# Designing a minibinder against the toxin YafO

The target was toxin YafO from Hahella, possibly a single domain of it: MAVRLFYGKDIELQRHVPAVKKVIDAFEYYVNTGDPGRMFGKDVLTMRPRLAWEEKVKHVHLLDEKRFKIEKLHLRIQDRRTSDSFLLYCPGYLNPDYYMLLTIVWDNGHDFLRTDEKSLQKYAEEAFEFRMKW

The starting design was a helical minibinder of 88 residues: SSEERYQAKLLVRRLMRIVDDLQESESNNPAHIAFAKREVAKFTSSELELLREMLSKKGVEVESFLESPELREKTLKALKKIMRELNA

A model of the two together, with the target as the first chain:
Amino acid sequence: MAVRLFYGKDIELQRHVPAVKKVIDAFEYYVNTGDPGRMFGKDVLTMRPRLAWEEKVKHVHLLDEKRFKIEKLHLRIQDRRTSDSFLLYCPGYLNPDYYMLLTIVWDNGHDFLRTDEKSLQKYAEEAFEFRMKW
Amino acid sequence: SSEERYQAKLLVRRLMRIVDDLQESESNNPAHIAFAKREVAKFTSSELELLREMLSKKGVEVESFLESPELREKTLKALKKIMRELNA
């Protein structure tokens, strides 16, 4: 019933940072309402490494306000909203209204997804442990 | 022990994934059922017996999920209860 947010190590260390706090607040609204607002674009499963896909780790693209204002007609459809920044997160398994925020990639997100399997495996392992409990 | 409990949680989670994957697929597709059977076969005899024991306490036969979507749902509910008990 009620949304509950949990924070991986990277997010927990940065929760006080204003830009991170803004993403967290927007994400809570997004998962409570289904409304991506102006911040969230395309929201898709992370297909590799295998553990990330298995644990339903998703990345939702982060948009800046300048891009949204310029491209708003094209960007009205959430699936067309892409960027090189994203929030990495996963839902709970026992409690599907629970979410763990794993990290924010502020730049070079596509390159990160393509090349940084060590980091992605680490986040996928956090997701796995979260989803065993929650 | 906490190590034994963690290992039991890992086994339950592996079976949960097998059942979830089959439930998310087309339920009558023989290829998906055959794949699920192969995944179950990867459990050792002792691992499968532990799963069978835990599920029997919930009134569920360990391989029954292969038979129908209804039995998959029943099996998933039982596995979630077992996981919650192991987390307690």

The site mixed charged and nonpolar surface. Target helices supplied Arg50, Trp53, Glu54 and Glu55, along with Phe128, Glu129, Arg131, Met132 and Lys133, while loops supplied Lys56, Tyr93 and Leu94. The starting binder met the target through its first and fifth helices.

All structures and effects described here came from computer prediction, not from experiment. Each mutant was built from and compared with the reference, the best design up to that point. Swapped residues always belonged to the binder.

## 1. Position 13

Leucine in place of Arg13 was predicted to weaken binding. In the first helix, arginine had formed a salt bridge with the target's Glu55 and rested against Phe128, though close to the like-charged Arg131. Leucine touched the target's Tyr93 and Phe128 but could not pair with an acid, and the binder's Tyr6, Leu10 and Arg17 also lost packing. The added nonpolar contact apparently did not cover those losses.

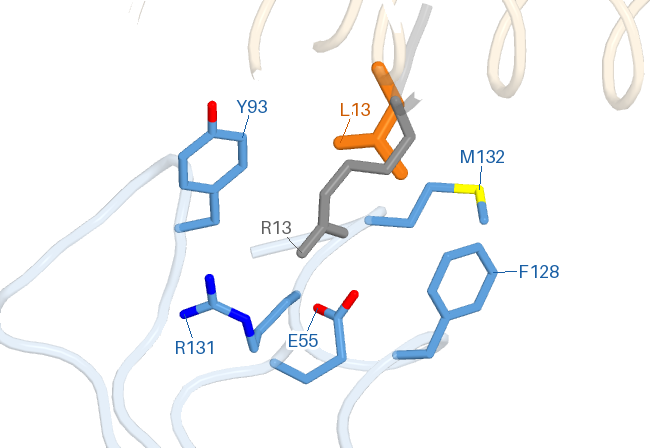
Leucine (orange) in place of Arg13 (gray), with target residues including Glu55, Tyr93 and Phe128 in blue. Dashes in these pictures mark polar contacts in a single prediction; the text follows the consensus of the predictions, so the two can differ.

## 2. Positions 16 and 17

With tryptophan in place of Met16 and glycine in place of Arg17, predicted affinity fell sharply. Tryptophan reached the target's Leu94 as well as Tyr93, but glycine gave up arginine's salt bridges to Glu54 and Glu55, and the binder's Asp20 left Tyr93. Added bulk, lost charge pairs or glycine's poor helix propensity could each have contributed.

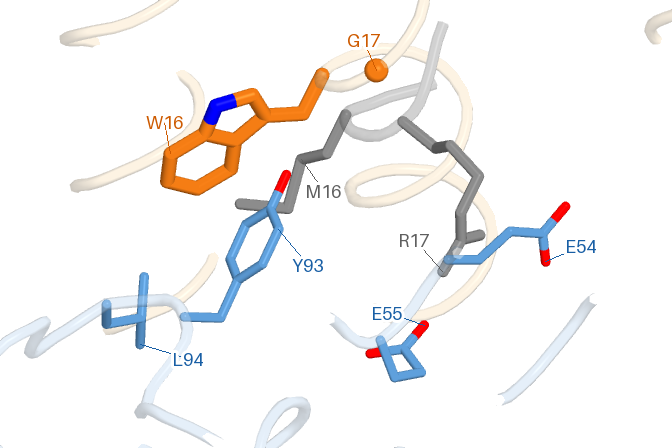
Tryptophan at 16 and glycine at 17, with the target's Glu54, Glu55, Tyr93 and Leu94.

## 3. Positions 56 and 67

Alanine in place of Ser56 and asparagine in place of Glu67 left predicted binding about the same. These positions, in the binder's third and fourth helices, had no stable contact with the target before or after.

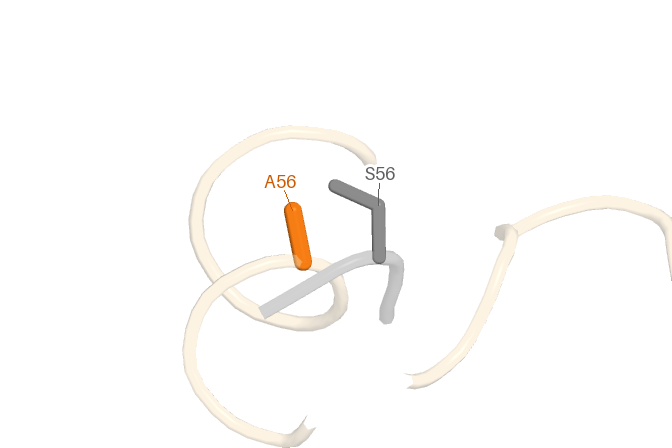
Alanine in place of Ser56, with no target residue near enough to draw.

## 4. Positions 17 and 20

For lysine in place of Arg17 and glutamate in place of Asp20, the predicted effect was neutral. Glutamate preserved the hydrogen bond and packing with the target's Tyr93. Lysine kept the positive charge yet did not hold Glu54 or Glu55, which suggested that arginine's salt bridges were dispensable here.

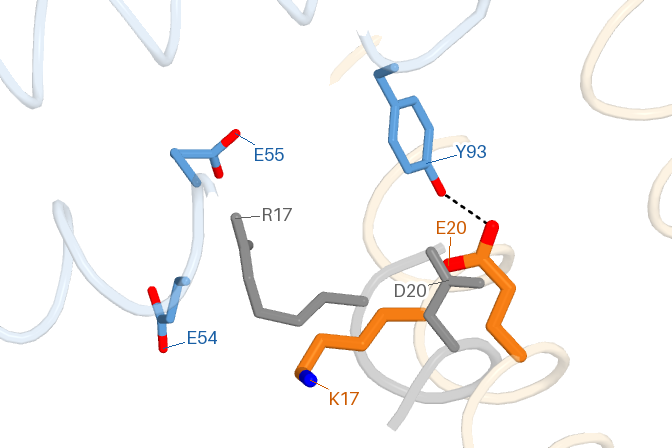
Lysine at 17 and glutamate at 20, with the target's Glu54, Glu55 and Tyr93.

## 5. Position 16

Alanine in place of Met16 was predicted to strengthen binding. Methionine had lain against the target's Tyr93, which alanine only grazed. The binder's Met83 now met that ring and Arg84 settled against the target's Leu94, although a few contacts from the first helix disappeared. The smaller side chain may have let the fifth helix seat better on the loop. This mutant became the reference.

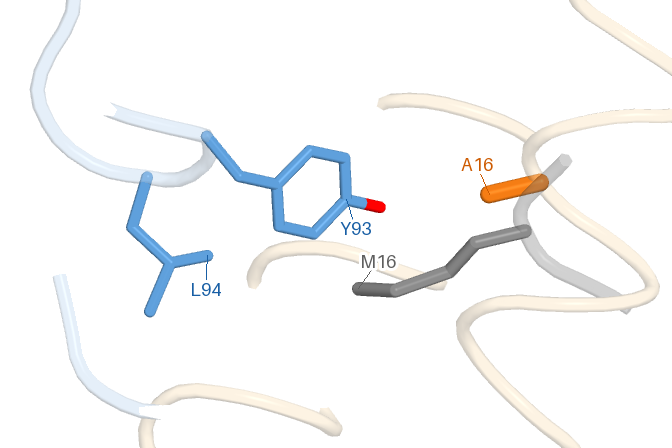
Alanine in place of Met16, beside the target's Tyr93 and Leu94.

## 6. Position 80

Predicted affinity hardly moved with methionine in place of Lys80. From the fifth helix, both side chains lay against the target's Tyr93 and Leu94, so lysine was probably contributing through its hydrocarbon stem more than its charge.

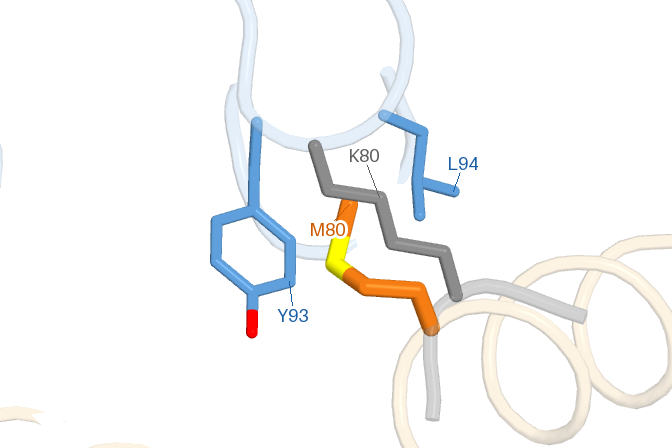
Methionine in place of Lys80, with the target's Tyr93 and Leu94.

## 7. Position 24

Valine in place of Glu24 made no clear difference to the modelled interface. In this reference, glutamate only brushed the target's Lys56, so little was given up when valine made no lasting contact.

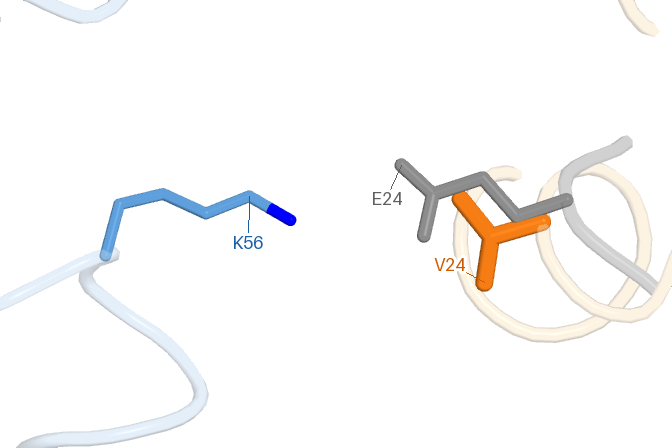
Valine in place of Glu24, near the target's Lys56.

## 8. Positions 13 and 17

With leucine in place of Arg13 and phenylalanine in place of Arg17, predicted binding was stronger. Salt bridges to the target's Glu55 and Glu54 were lost, but so was the like-charge approach to Arg131. Leucine nestled among the target's Tyr93, Phe128, Arg131 and Met132, while phenylalanine lay against Arg50, Trp53 and Glu54.

The binder's second helix also joined in, with Phe35 on the target's Trp53 and Glu39 in a salt bridge with Arg50. Leucine alone had lowered predicted affinity in mutant 1, so its value seemed to depend on Phe17, Ala16 or both. This mutant became the reference.

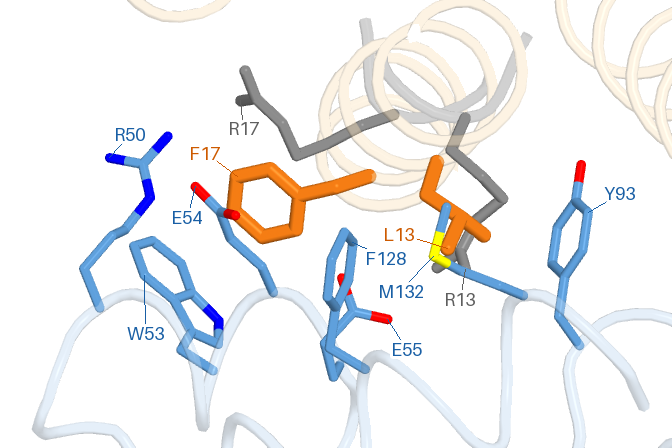
Leucine at 13 and phenylalanine at 17, with target residues including Trp53, Tyr93, Phe128 and Met132.

## 9. Positions 16 and 87

Valine in place of Ala16 and tyrosine in place of Asn87 had a strongly negative predicted effect. Alanine had by now been sitting against the target's Tyr93, and asparagine had hydrogen-bonded to the backbone of Met132. The mutant could not be placed reliably on the target. Both side chains grew, so crowding at either site was plausible.

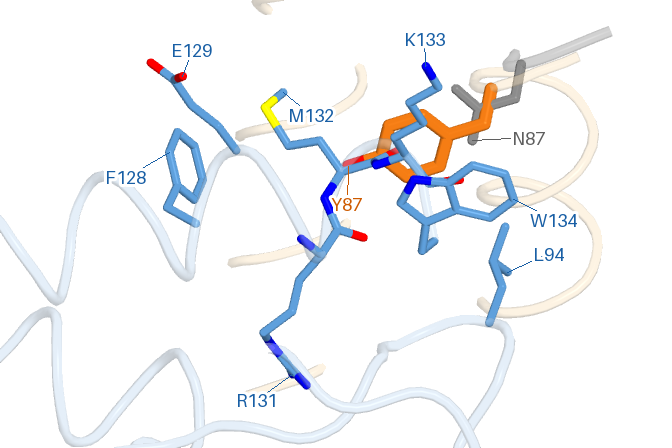
Tyrosine at 87, laid onto the reference pose near the target's Leu94, Met132 and Lys133.

## 10. Positions 83 and 87

Predicted affinity dropped steeply with tryptophan in place of Met83 and glutamate in place of Asn87. Flexible methionine had fitted among the target's Tyr93, Leu94 and Met132, where a rigid indole might not. Glutamate also lacked asparagine's side-chain hydrogen-bond donor. No dependable binding mode emerged to test either explanation.

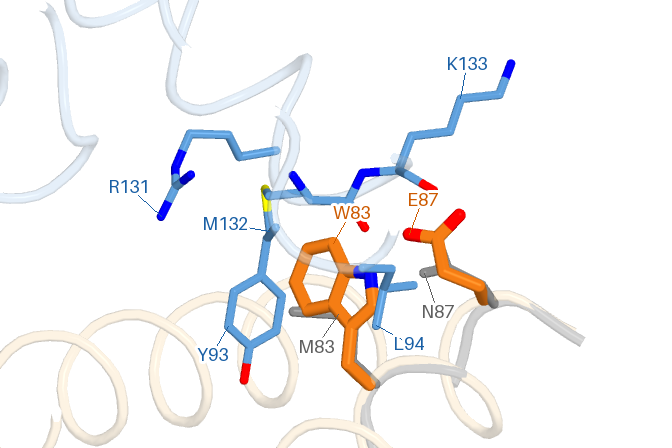
Tryptophan at 83 and glutamate at 87, laid onto the reference pose by the target's Tyr93, Leu94 and Met132.

## 11. Positions 10 and 17

The modelled interface deteriorated with phenylalanine in place of Leu10 and asparagine in place of Phe17. Position 10 still touched the target's Phe128. Asparagine kept contact with Glu54 and hydrogen-bonded to Glu55, but left Arg50 and Trp53. Losing that aromatic packing was a likely cause, though the swaps were not tested separately.

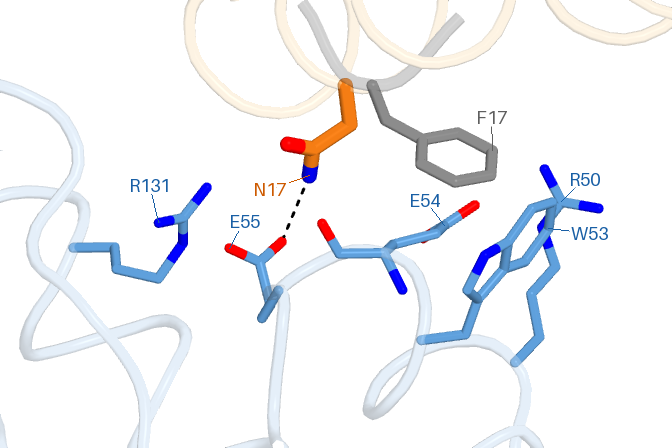
Asparagine in place of Phe17, with the target's Arg50, Trp53, Glu54 and Glu55.

## 12. Positions 9 and 87

Tryptophan in place of Lys9 and arginine in place of Asn87 were predicted to weaken binding greatly, and the complex became uncertain. Both original residues had engaged the target's Met132, lysine by packing and asparagine through the backbone. Larger side chains may not have fitted there, and arginine brought positive charge toward the target's Arg131 and Lys133.

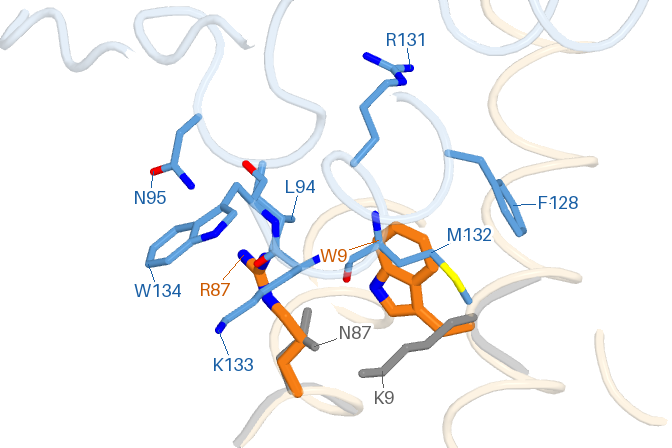
Tryptophan at 9 and arginine at 87, laid onto the reference pose around the target's Arg131, Met132 and Lys133.

## 13. Positions 16 and 83

Predicted binding was weaker with glycine in place of Ala16 and leucine in place of Met83. Leucine retained methionine's target partners, Tyr93, Leu94 and Met132, whereas glycine scarcely reached Tyr93. The binder's Val12, Phe17 and Asp20 also lost contacts. Glycine may have loosened the first helix, but an effect of leucine's shape could not be excluded.

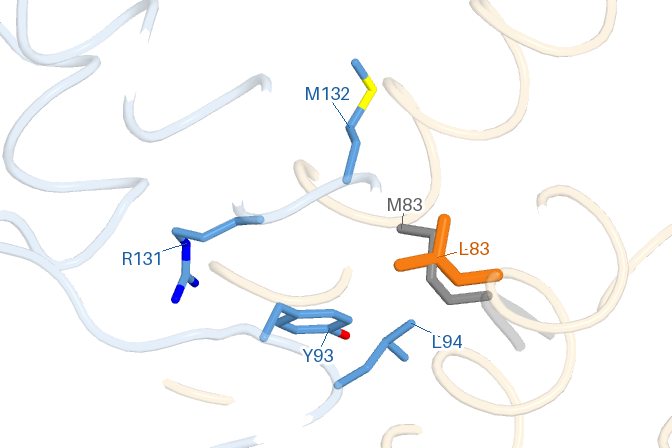
Leucine in place of Met83, among the target's Tyr93, Leu94 and Met132.

## 14. Positions 12 and 39

With phenylalanine in place of Val12 and aspartate in place of Glu39, predicted affinity fell a long way, and no trustworthy arrangement was found. Valine had touched the target's Tyr93, and glutamate had paired with Arg50. The ring might have crowded the tyrosine, or the shorter acid might have fallen short of the arginine.

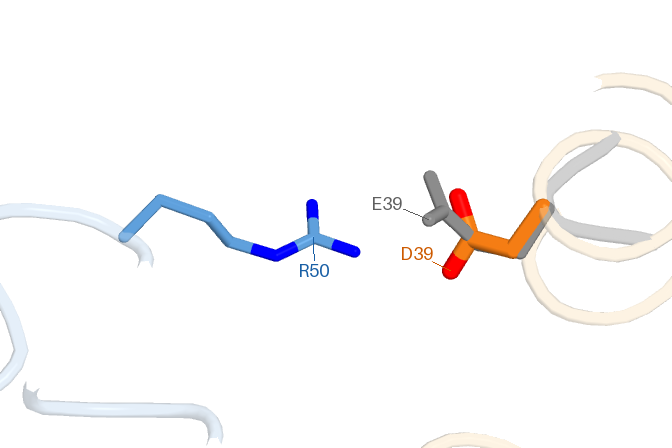
Aspartate at 39, laid onto the reference pose near the target's Arg50.

## 15. Position 13

Tryptophan in place of Leu13 made predicted binding much weaker, leaving the binder's placement unresolved. Leucine had been enclosed by the target's Tyr93, Phe128, Arg131 and Met132. This lone swap suggested that the space suited a medium nonpolar side chain and was too tight for an indole.

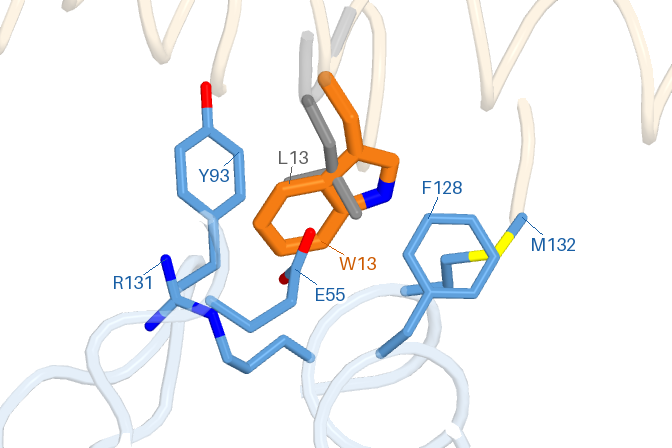
Tryptophan in place of Leu13, with the target's Tyr93, Phe128, Arg131 and Met132.

## 16. Positions 6 and 21

Arginine in place of Tyr6 and phenylalanine in place of Asp21 improved the modelled interface. Arginine kept tyrosine's packing against the target's Met132 and added a salt bridge to Glu129. Farther along the first helix, phenylalanine rested on the target's Trp53, which aspartate had only skimmed. Each swap matched the chemistry opposite it, so either or both could have helped. This mutant became the reference.

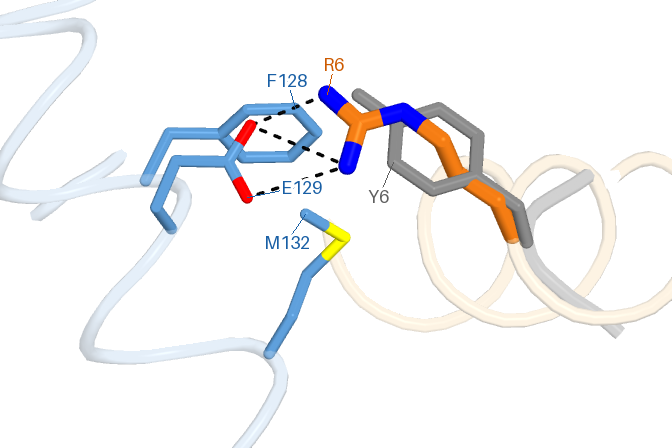
Arginine in place of Tyr6, with the target's Phe128, Glu129 and Met132.

## 17. Positions 13 and 87

The predicted effect of tyrosine in place of Leu13 and valine in place of Asn87 was strongly negative. Tyrosine kept leucine's partners and added hydrogen bonds to the target's Glu55 and Arg131. Valine touched Leu94 but forfeited the bond to the Met132 backbone. The binder's Arg6, Val12 and Phe17 all lost packing, perhaps because the larger ring displaced their helix, though valine could have shared the blame.

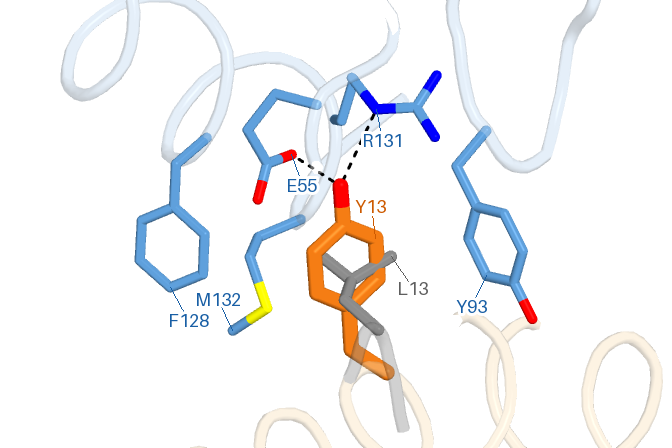
Tyrosine in place of Leu13, with the target's Glu55, Tyr93, Phe128, Arg131 and Met132.

## 18. Position 39

Glutamine in place of Glu39 caused a large fall in predicted affinity. The similarly sized amide still hydrogen-bonded to the target's Arg50, but the salt bridge was gone. Negative charge therefore seemed important here, possibly also because it offset the binder's Lys42, which lay near that arginine.

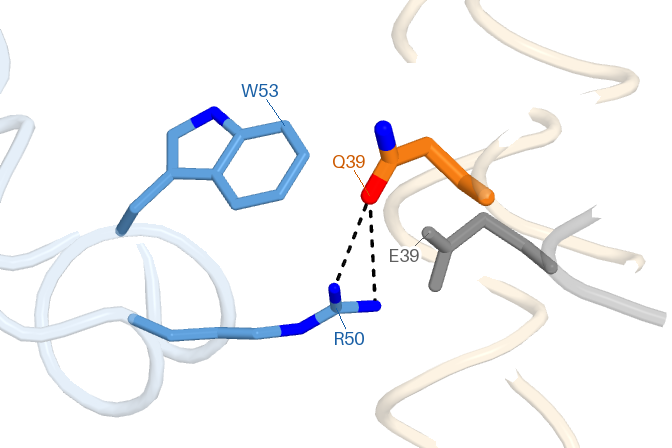
Glutamine in place of Glu39, with the target's Arg50 and Trp53.

## 19. Positions 79 and 84

Methionine in place of Leu79 and leucine in place of Arg84 left predicted affinity essentially unchanged. Position 79 stayed at the fringe of the target's Tyr93, and leucine lay against Leu94 as arginine had. The reference was kept.

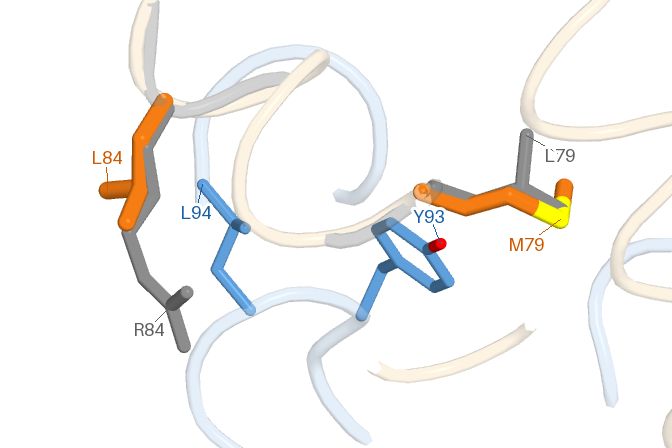
Methionine at 79 and leucine at 84, with the target's Tyr93 and Leu94.

## What this target wants from a binder

The best design was mutant 16, which carried Arg6, Leu13, Ala16, Phe17 and Phe21. Its modelled interface was confident, and its predicted binding was far stronger than that of the starting design.

Its sequence was: SSEERRQAKLLVLRLAFIVDFLQESESNNPAHIAFAKREVAKFTSSELELLREMLSKKGVEVESFLESPELREKTLKALKKIMRELNA

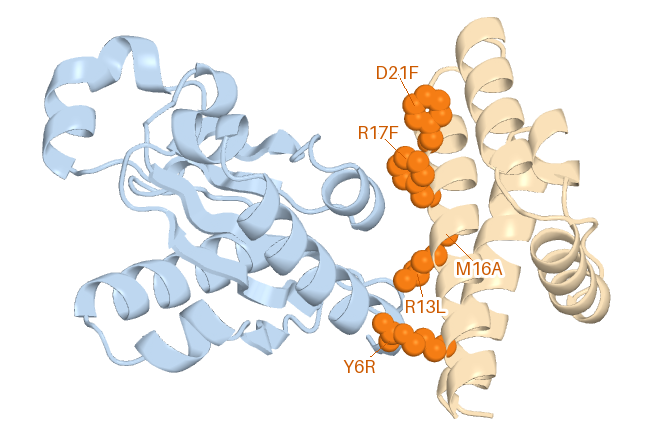
The final complex, with the target pale blue, the binder pale orange and side chains differing from the start as orange spheres.

The predictions favored a closely fitted nonpolar center on the target's Tyr93, Leu94, Phe128 and Met132. The binder supplied it with medium-sized Leu13, small Ala16 and flexible Met83, supported by Leu10 and Val12. Beside this, they favored aromatic side chains at 17 and 21, which joined Phe35 around the target's Trp53.

At the edges, the predictions favored glutamate at 39 opposite the target's Arg50 and arginine at 6 opposite Glu129. Asn87, bonded to the target's backbone, seemed worth keeping: every mutant that replaced it lost much predicted affinity, although each carried a second swap. Binder positions 24, 56, 67, 79, 80 and 84 tolerated the swaps tried.

The predictions argued against large rings at 13 and a neutral residue at 39. Less certainly, because those swaps came in pairs, they disfavored added bulk at 9, 12, 16 or 83 and glycine in the first helix.